Design review: a nanobody against 3-ketoacyl-(acyl-carrier-protein) reductase

The surface this nanobody covers on 3-ketoacyl-(acyl-carrier-protein) reductase is a mixed one: helices offering methionine, tyrosine and leucine side chains, bordered by loops that carry several acidic residues. Every structure and every binding outcome described here was computed, and none was measured in a laboratory.

Target sequence: MDELLSDKVAVITGGSSGIGRTIAKTFAEEGADIVVADVREDAREGGPPTHELISEETDSEATYVDCDVTEPDDLEASVEAAERYGGIDIMVNNAGIFRGEDFLDVSEREYDQLMDVNVKGVFFGAQAAAKRMVANGGGSIINLSSVAGLEGTGEYVTYCTSKGAVRLMTYALADKLGPEGVRVNAIHPGVIETAMTTDDVAIVGTEEGEMYEQMIPSRRFGTPTDVANGALYLASDLADYVTGESLVLDGGLTNTG
Starting nanobody sequence: QVQLQESGGGLVQAGGSLRLSCAASGSISRGSPMGWYRQAPGKQRELVAAINYHGRTYYANSVKGRFTISRDNAANTVYLQMNSLKPEDTAVYYCNVLGVGPDVQFEQYWGQGTQVTVSS

Computed backbone of the complex, before any changes:
């Protein structure tokens, strides 16, 4: 059970907090050594840095690398750091930002900021990883999209644009890299409860939260663990024939009714 | 910018019926339920009923079996059919959209409200 990623090395962008932190820990529990690539070492939700948590709670090795995903050189350095553990096998392009907006008022600067993180960071993260994986006979690249990459909404047009781009980028990369033994897949989370919310109203435990949960077929919000388990499957040999896929982790919200 | 316009309030005798309507202008995400709150004088605003794009509904216990929410997606309009009205249903009824982001980030959009008065 705890051997799905035995002897594998994973680089995880945005790995210090939230979903990325949980993916990193889940992979480490399954035997992977971890490079945590993030702009900050400390978890936004508190507790020890992710790489220290992994060293304390698992038999796996972990390190932190300061990485701004908008800087391709930082992404290259993060992938290079995996060489200390034998070279990258798994790339998780998880770093991303969300911003609500009024489409008619979005500035070019706001557009560029979001696209640089959510699209450029994924593109060049995938490129950095793919160079090593092709040279070494394979690997797995996992891109975090969203249900917003499947269904558009006018409340955050730029975000939907970015997550749609990640989805189609995933398909194109799967086609290009499949002959080289590299699988490329996207995860599309629904509404995921994290501990990082600071500026938005926390709706969990309120009447509104209960109402919304009743509208999800699974009758609950998702957790970072729900996402991490999907990533674990895609990273493992259990998904050996899975490439170019969109794995939707939303409790049934978008596809049923 | 979502704008909400309620209609259909008024005075009714206990046991009677009213139908509220709320037309939304602007873009509403399929993941953003629309619904109704009410506020009686001196009380906090309370959630009454909600419906999402796919037709899934929520009802407060105090109104189950008496109120029915429905939605016309083509008209971007939500309806509240209120039957068997009681004096305690007297309140200002507000149309609401619960805007939902990917990380349980919520915003609420409100109409101006419509008065419902149920006489004994």
């Amino acid at each position: 059970m705890d051997e799905l990623l035995s002897d594998k090395v994973a680089v995880i962008t945005g790995g210090s907090s939230g979903i990325g932190r949980t993916i990193a820990k889940t992979f480490a529990e399954e035997g992977a050594d971890i490079v945590v690539a993030d702009v900050r070492e400390d978890a936004r939700e508190g507790g020890p840095p992710t790489h220290e948590l992994i060293s304390e709670e698992t038999d796996s090795e972990a390190t932190y690398v300061d990485c701004d995903v908008t800087e391709p050189d930082d992404l290259e350095a993060s992938v290079e750091a995996a060489e200390r553990y034998g070279g990258i096998d798994i790339m998780v392009n998880n770093a991303g930002i969300f911003r609500g907006e009024d489409f008619l008022d979005v500035s070019e600067r706001e557009y560029d900021q979001l696209m640089d993180v959510n699209v450029k960071g994924v593109f060049f993260g995938a490129q950095a990883a793919a160079k090593r994986m092709v040279a070494n006979g394979g690997g797995s690249i996992i891109n975090l999209s969203s249900v917003a990459g499947l269904e558009g909404t006018g409340e955050y047009v730029t975000y939907c644009t970015s997550k749609g781009a990640v989805r189609l980028m995933t398909y194109a990369l799967a086609d290009k890299l499949g002959p080289e033994g590299v699988r490329v897949n996207a995860i599309h989370p629904g509404v995921i409860e994290t501990a990082m919310t600071t500026d938005d109203v926390a709706i969990v435990g309120t009447e509104e939260g209960e109402m919304y949960e009743q509208m999800i077929p699974s009758r609950r919000f998702g957790t970072p663990t729900d996402v991490a388990n999907g990533a674990l499957y895609l990273a493992s040999d259990l998904a050996d024939y899975v490439t170019g896929e969109s794995l939707v982790l939303d409790g049934g919200l978008t596809n049923t009714g | 910018q979502v704008q909400l316009q309620e209609s259909g309030g008024g005075l009714v005798q206990a046991g009677g019926s009213l139908r509220l309507s709320c037309a939304a202008s602007g873009s509403i995400s399929r993941g953003s339920p629309m619904g109704w709150y009410r506020q009686a004088p001196g009380k906090q605003r309370e959630l009454v009923a909600a419906i999402n794009y796919h037709g899934r509904t929520y009802y407060a216990n105090s109104v189950k079996g008496r109120f029915t929410i429905s939605r016309d997606n083509a008209a971007n309009t939500v309806y509240l059919q209120m039957n068997s009205l009681k004096p305690e249903d007297t309140a200002v009824y507000y149309c609401n959209v619960l805007g939902v982001g990917p990380d349980v980030q919520f915003e609420q959009y409100w109409g101006q409200g419509t008065q419902v008065t149920v006489s004994s």

Numbering runs sequentially along each chain, so the nanobody numbers follow no antibody scheme. In the starting model, CDR1 lay along the target loop Gly154–Thr153 and reached Tyr212 on a helix. CDR2 sat over the helix bearing Met211 and Met215, with Arg56 also reaching Pro217 and Thr256. CDR3 ran between Phe98, Tyr159 and the loop from Val191 to Ile203. Two framework residues, Tyr37 and Leu47, touched Glu208 and Met211 from the side.

1. The first mutant carried G31M + R56M, in CDR1 and CDR2. It was predicted to bind about as well as the starting design, which stayed the working design. Gly31 had offered only a backbone hydrogen bond to target Tyr212; Met31 kept it and packed against Val147 and Leu253. Arg56 had packed on Met215 and Pro217 and hydrogen-bonded to Thr256, despite sitting near the like-charged Arg219. Met56 kept only Met215. The apolar gain at one position may have offset the lost polar contact at the other.

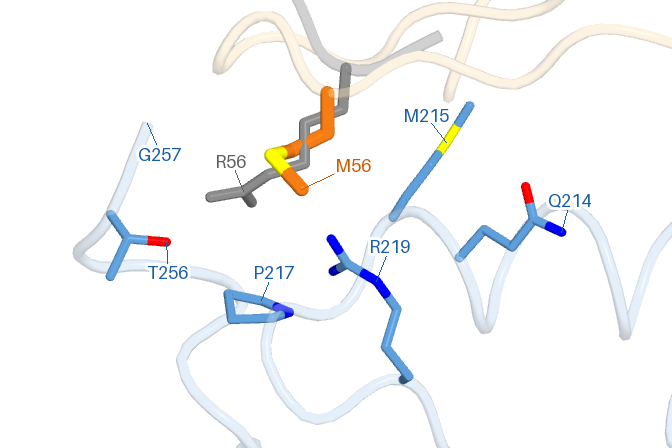
R56M in CDR2, with target residues Met215, Pro217, Arg219 and Thr256 nearby; old side chain gray, new one orange, target blue. Here and below, any dashes link polar atoms that lie close in one sampled model; the description keeps to bonds found in a majority of the models.

2. The next mutant paired R56V in CDR2 with V104Y in CDR3. It was a far poorer predicted binder, and the working design was unchanged. The model no longer placed the nanobody with confidence, so there were no new contacts to read. What stood to be lost was Arg56's reach to Met215, Pro217 and Thr256, and Val104's packing on target Val191 and Phe221. Tyrosine is much bulkier than valine and may not have fitted there, though the pair was never separated.

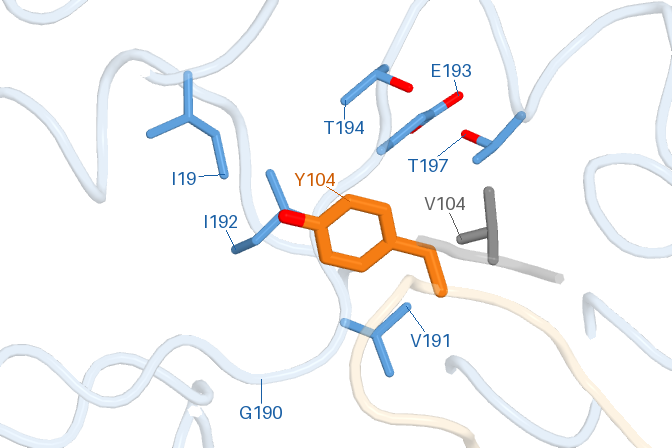
V104Y in CDR3, beside target residues Val191, Ile192, Glu193 and Thr194.

3. P33N + V100I + D103L changed one CDR1 and two CDR3 residues. The mutant was a much poorer predicted binder and was set aside, again without a reliable pose. Pro33 had packed on Met211, Tyr212 and Met215, and Val100 on Val191 and Tyr212, while Asp103 had only grazed Ile192 and Thr197. Putting a polar asparagine among those methionines is a plausible cost, but the three edits came together.

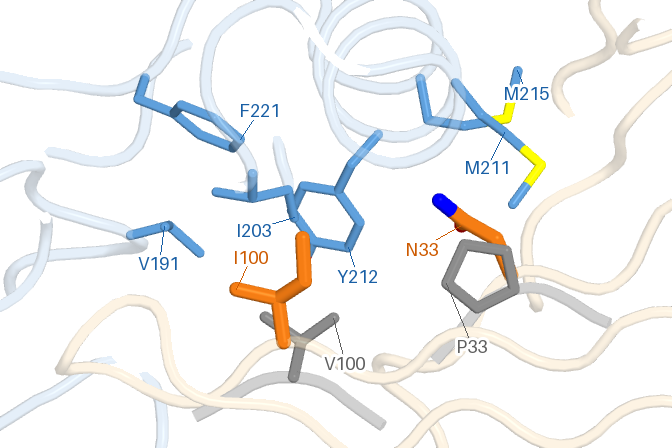
P33N and V100I, with target residues Val191, Met211, Tyr212 and Met215.

4. S29R + Y58F + L98M touched all three CDRs. Predicted binding fell sharply, the binding pose was lost, and the working design stood. Ser29 had packed on Thr153 and bonded to it through its backbone; Tyr58 had packed on Met211 and Gln214, and Leu98 on Glu208. Phenylalanine and methionine are mild replacements, so the large, charged arginine in place of a small serine may have been the hardest to absorb. The mutant does not prove it.

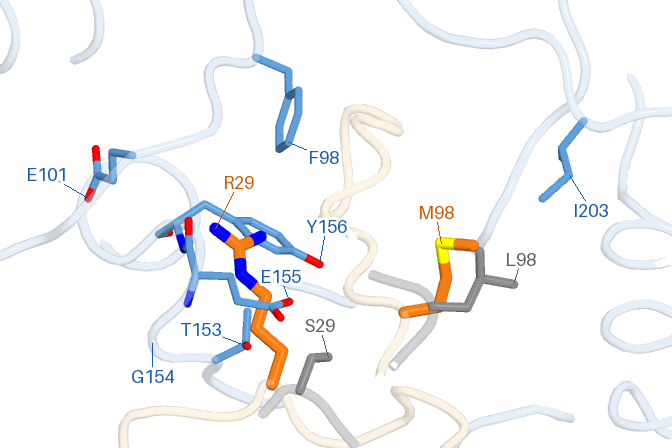
S29R and L98M, laid onto the earlier design's pose, near target residues Thr153, Gly154, Glu155 and Ile203.

5. S27E + S29N + D103E followed, two edits in CDR1 and one in CDR3. This was a far poorer predicted binder, so nothing was carried forward. Here the pose could be read, and it had changed little: Glu27 still packed on Gly154, Asn29 still packed on Thr153 but without the backbone hydrogen bond, and Glu103 made only slight contact with Ile192 and Thr194. A new negative charge at position 27, close to the target's acidic Glu155, may have hurt.

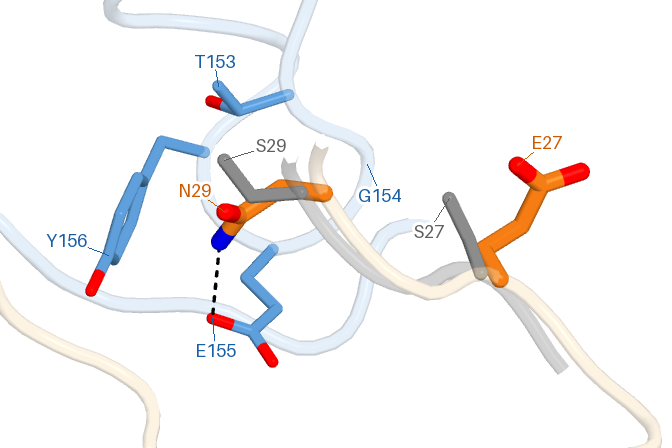
S27E and S29N in CDR1, beside target residues Thr153, Gly154 and Glu155.

6. R30F in CDR1 was combined with V104A in CDR3. The mutant was a better predicted binder and became the working design. Arg30 had made only passing contact with Glu151, whereas Phe30 packed on it. Ala104 gave up Val191 and Phe221 but packed on Glu193 and paired backbone to backbone with Ile203. Nearby, Phe106 gained a backbone pairing with Val201, and Ser29 a backbone hydrogen bond to Glu155. The smaller alanine may have let CDR3 sit closer to the loop, though credit cannot be divided between the edits.

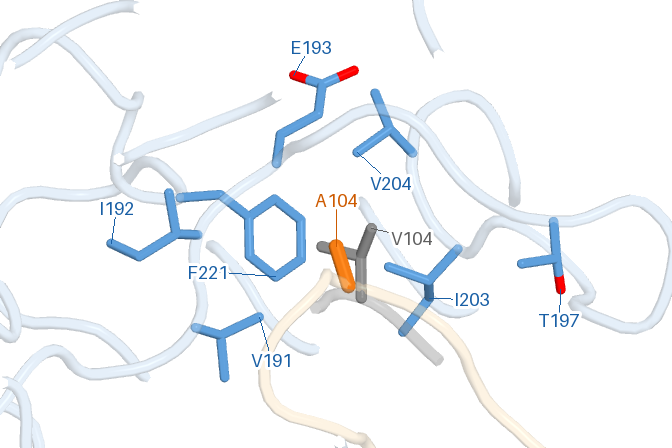
V104A in CDR3, with target residues Val191, Glu193, Ile203 and Phe221.

7. I28F + A50P + Y58F was tried on this new design. It was a far poorer predicted binder and lost its confident pose, so the working design held. Ile28 had only brushed Glu155, while Ala50 and Tyr58 had both packed on Met211. Proline restricts the backbone, which may have disturbed CDR2 where it meets the methionine helix.

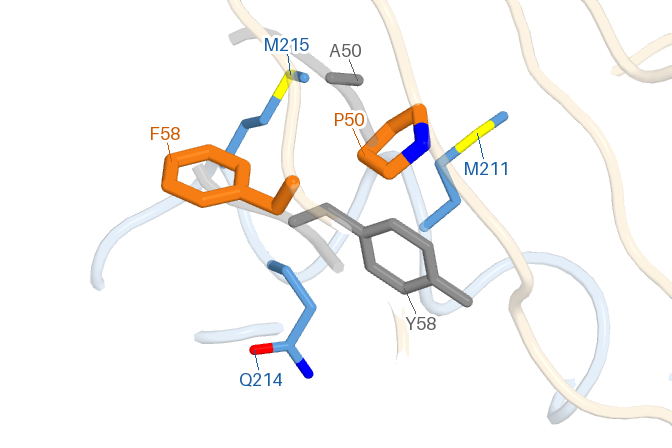
A50P and Y58F in CDR2, over target residues Met211, Gln214 and Met215.

8. G31L + H54Y + P102F placed a larger apolar or aromatic side chain in each CDR. The result was a better predicted binder, and all three edits were carried forward. Leu31 kept the backbone hydrogen bond to Tyr212 and packed on Val191. His54 had touched its neighbors only lightly; Tyr54 hydrogen-bonded to Glu151 and packed on Leu253 and Thr254. Phe102 kept Pro102's contacts with Phe98 and Tyr159, and its backbone pairing with Ile192, while adding Val147, Ala148 and Tyr156. More buried apolar surface is the likely common reason, with no edit singled out.

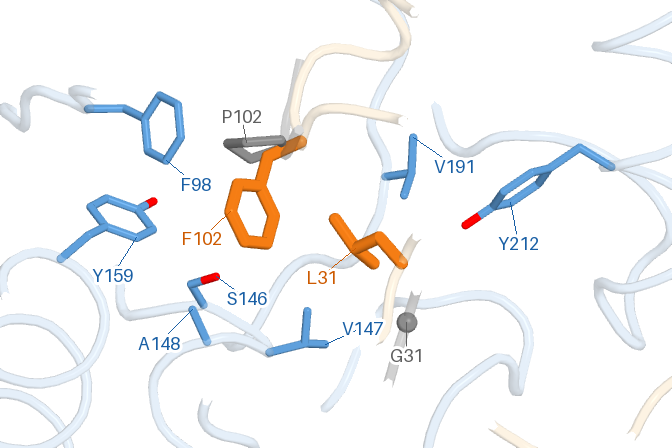
G31L and P102F, near target residues Phe98, Val147, Ala148, Tyr159 and Val191.

9. R56W + Y58L in CDR2 were joined by Q105K in CDR3. The mutant was a far poorer predicted binder and was dropped. Its contacts do not explain why. Trp56 kept Met215, Pro217 and the hydrogen bond to Thr256 and added Gly257; Leu58 packed on Met211, Gln214 and Met215; Lys105 exchanged packing on Val201 for a salt bridge with Asp200. The one listed loss was Ala50's packing on Met211.

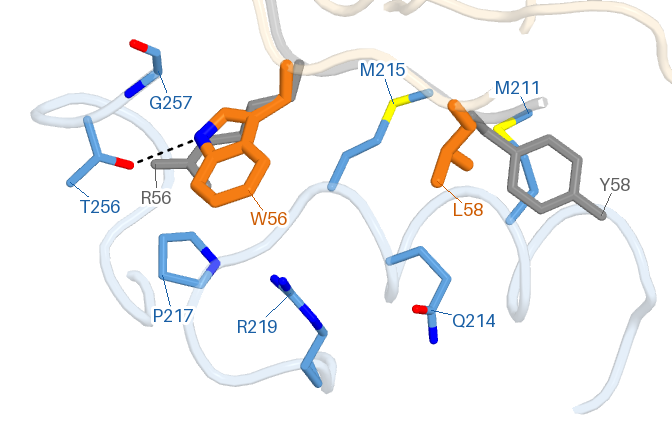
R56W and Y58L in CDR2, with target residues Met211, Met215, Pro217 and Thr256.

10. G99R + G101Y + F106Y all fell in CDR3. Together they made a better predicted binder, which became the working design. Gly99 had no steady contact, but Arg99 formed a salt bridge with Glu155. Gly101 had scarcely met Val191, and Tyr101 packed on Phe98. Tyr106 repeated the contacts of Phe106, from Val201 to Glu208, including the backbone pairing with Val201. Opposite charges meeting at Glu155 are a reasonable explanation, alongside the new aromatic contact.

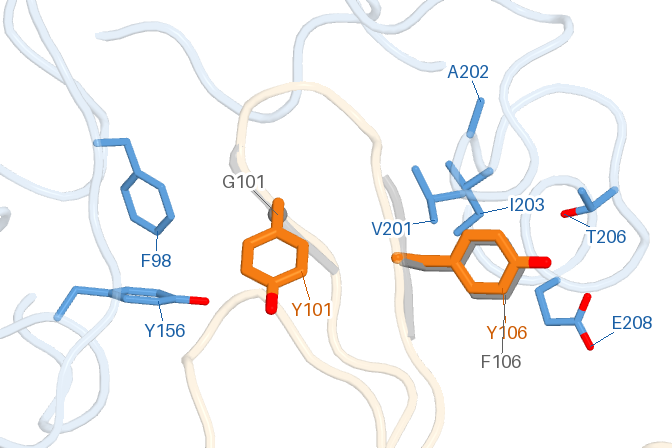
G101Y and F106Y in CDR3, beside target residues Phe98, Val201, Ile203 and Glu208.

11. F30H in CDR1 was paired with Y58T in CDR2. This was a poorer predicted binder, and the working design was kept. By now Phe30 packed across Val147, Ala148, Thr153, Thr254 and their neighbors; His30 exchanged all of that for one hydrogen bond to Glu151. Thr58 held Met211 but lost Gln214. Tyr37 also lost its hydrogen bond to Glu208. The loss of apolar packing in both loops fits the drop.

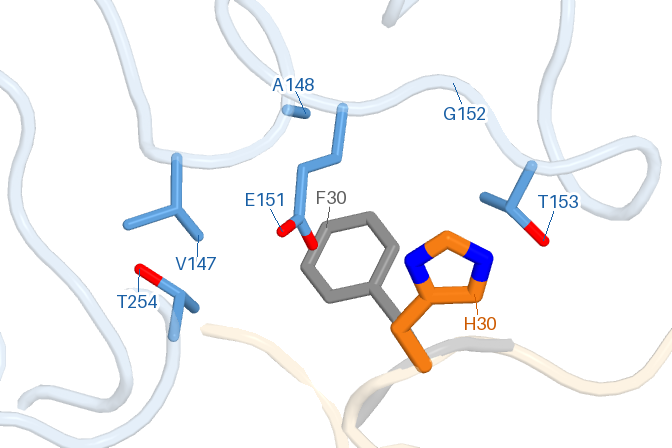
F30H in CDR1, among target residues Val147, Ala148, Glu151, Thr153 and Thr254.

12. S29D + A50E + V100S changed one residue in each CDR. The mutant was a far poorer predicted binder with no trustworthy pose, and it was not adopted. Ser29 had packed on Thr153 and Glu155 and bonded to Glu155 through its backbone; Ala50 had packed on Met211, and Val100 on Val191 and Tyr212. An aspartate facing Glu155 would be expected to repel it, although the other two edits also set polar groups against apolar neighbors.

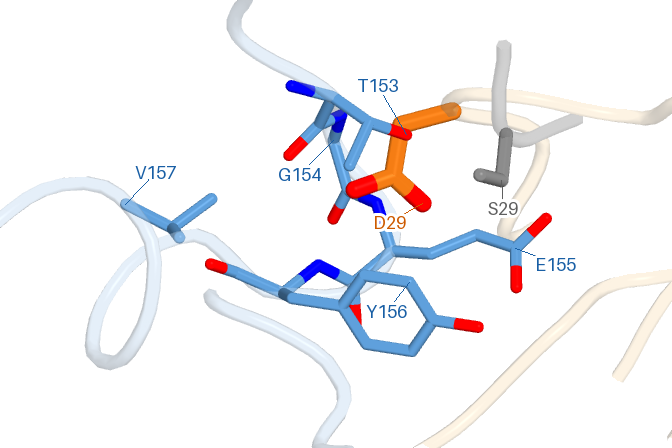
S29D in CDR1, laid onto the earlier design's pose, near target residues Thr153, Gly154 and Glu155.

13. Y101F + D103Y + Q108S altered CDR3. Predicted binding was poorer, so the working design stayed. Phe101 kept Phe98 and gained Tyr156, and Tyr103 still made only light contact, now including Ile19. Ser108 no longer packed on Glu208, and Tyr37 lost its hydrogen bond to that same residue. The shorter serine may have loosened this edge of the interface.

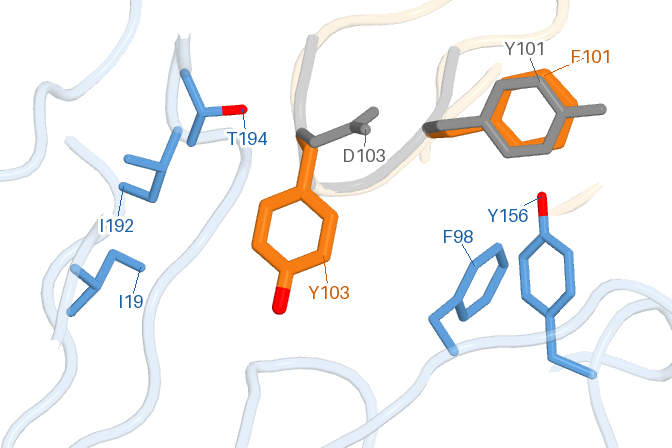
Y101F and D103Y in CDR3, with target residues Ile19, Phe98, Tyr156 and Ile192.

14. N52F in CDR2 came with F102Y + Q108N in CDR3. This mutant was a far poorer predicted binder and was rejected. The contacts explain little: Phe52 added Tyr212 and Leu253 to Met215, Tyr102 kept every contact of Phe102, and Asn108 hydrogen-bonded to Glu208. Some CDR1 packing disappeared, from Ser29 to Glu155 and from Phe30 to Gly152 and Thr153. Crowding by the larger Phe52 is possible but unproven.

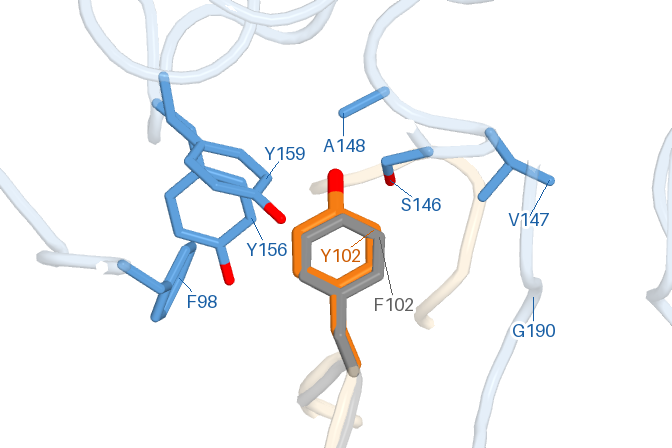
F102Y in CDR3, surrounded by target residues Phe98, Val147, Ala148, Tyr156 and Tyr159.

The best design was therefore the one reached in mutant 10. It carried R30F + G31L + H54Y + G99R + G101Y + P102F + V104A + F106Y, and was a far better predicted binder than the starting design, with a confidently modelled interface.

Final nanobody sequence: QVQLQESGGGLVQAGGSLRLSCAASGSISFLSPMGWYRQAPGKQRELVAAINYYGRTYYANSVKGRFTISRDNAANTVYLQMNSLKPEDTAVYYCNVLRVYFDAQYEQYWGQGTQVTVSS

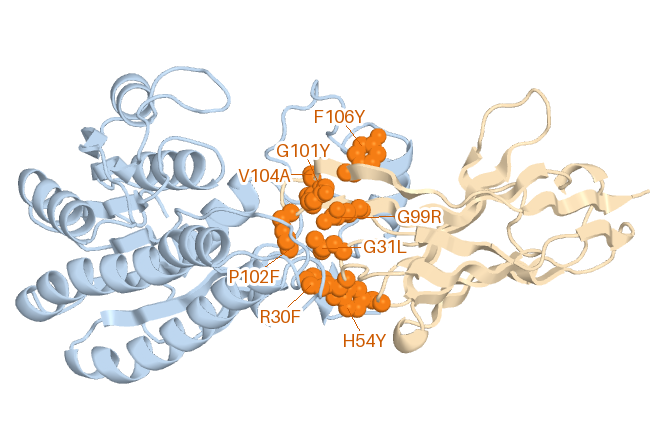
The whole final complex, target pale blue and nanobody pale orange, with the side chains that differ from the start as orange spheres.

What this target wants from a binder, as far as the predictions go, is apolar and aromatic packing framed by a few well-placed polar contacts. They favor phenylalanine at positions 30 and 102, against Val147, Ala148 and their neighbors, and leucine at 31. Tyrosine is favored at 54, where it meets Glu151 and Leu253, and at 101, against Phe98. Because these edits arrived in groups, their separate worth is unknown.

Over the methionine helix, the predictions favor keeping Pro33, Ala50 and Tyr58: every mutant that changed one of them did worse, always alongside other edits. Arg56 also looks worth keeping, since methionine there was only neutral and valine and tryptophan appeared in much poorer mutants. In CDR3, Val100 is best left alone, and a small alanine suits position 104 better than tyrosine seems to.

Charge needs care. Arginine at 99 suits Glu155, while acids at 27 or 29 appeared only in mutants that fell sharply. Ser29 itself tolerated no tested change, including arginine. Finally, extra contacts are not enough: mutants 9 and 14 gained several and were still predicted to bind far worse.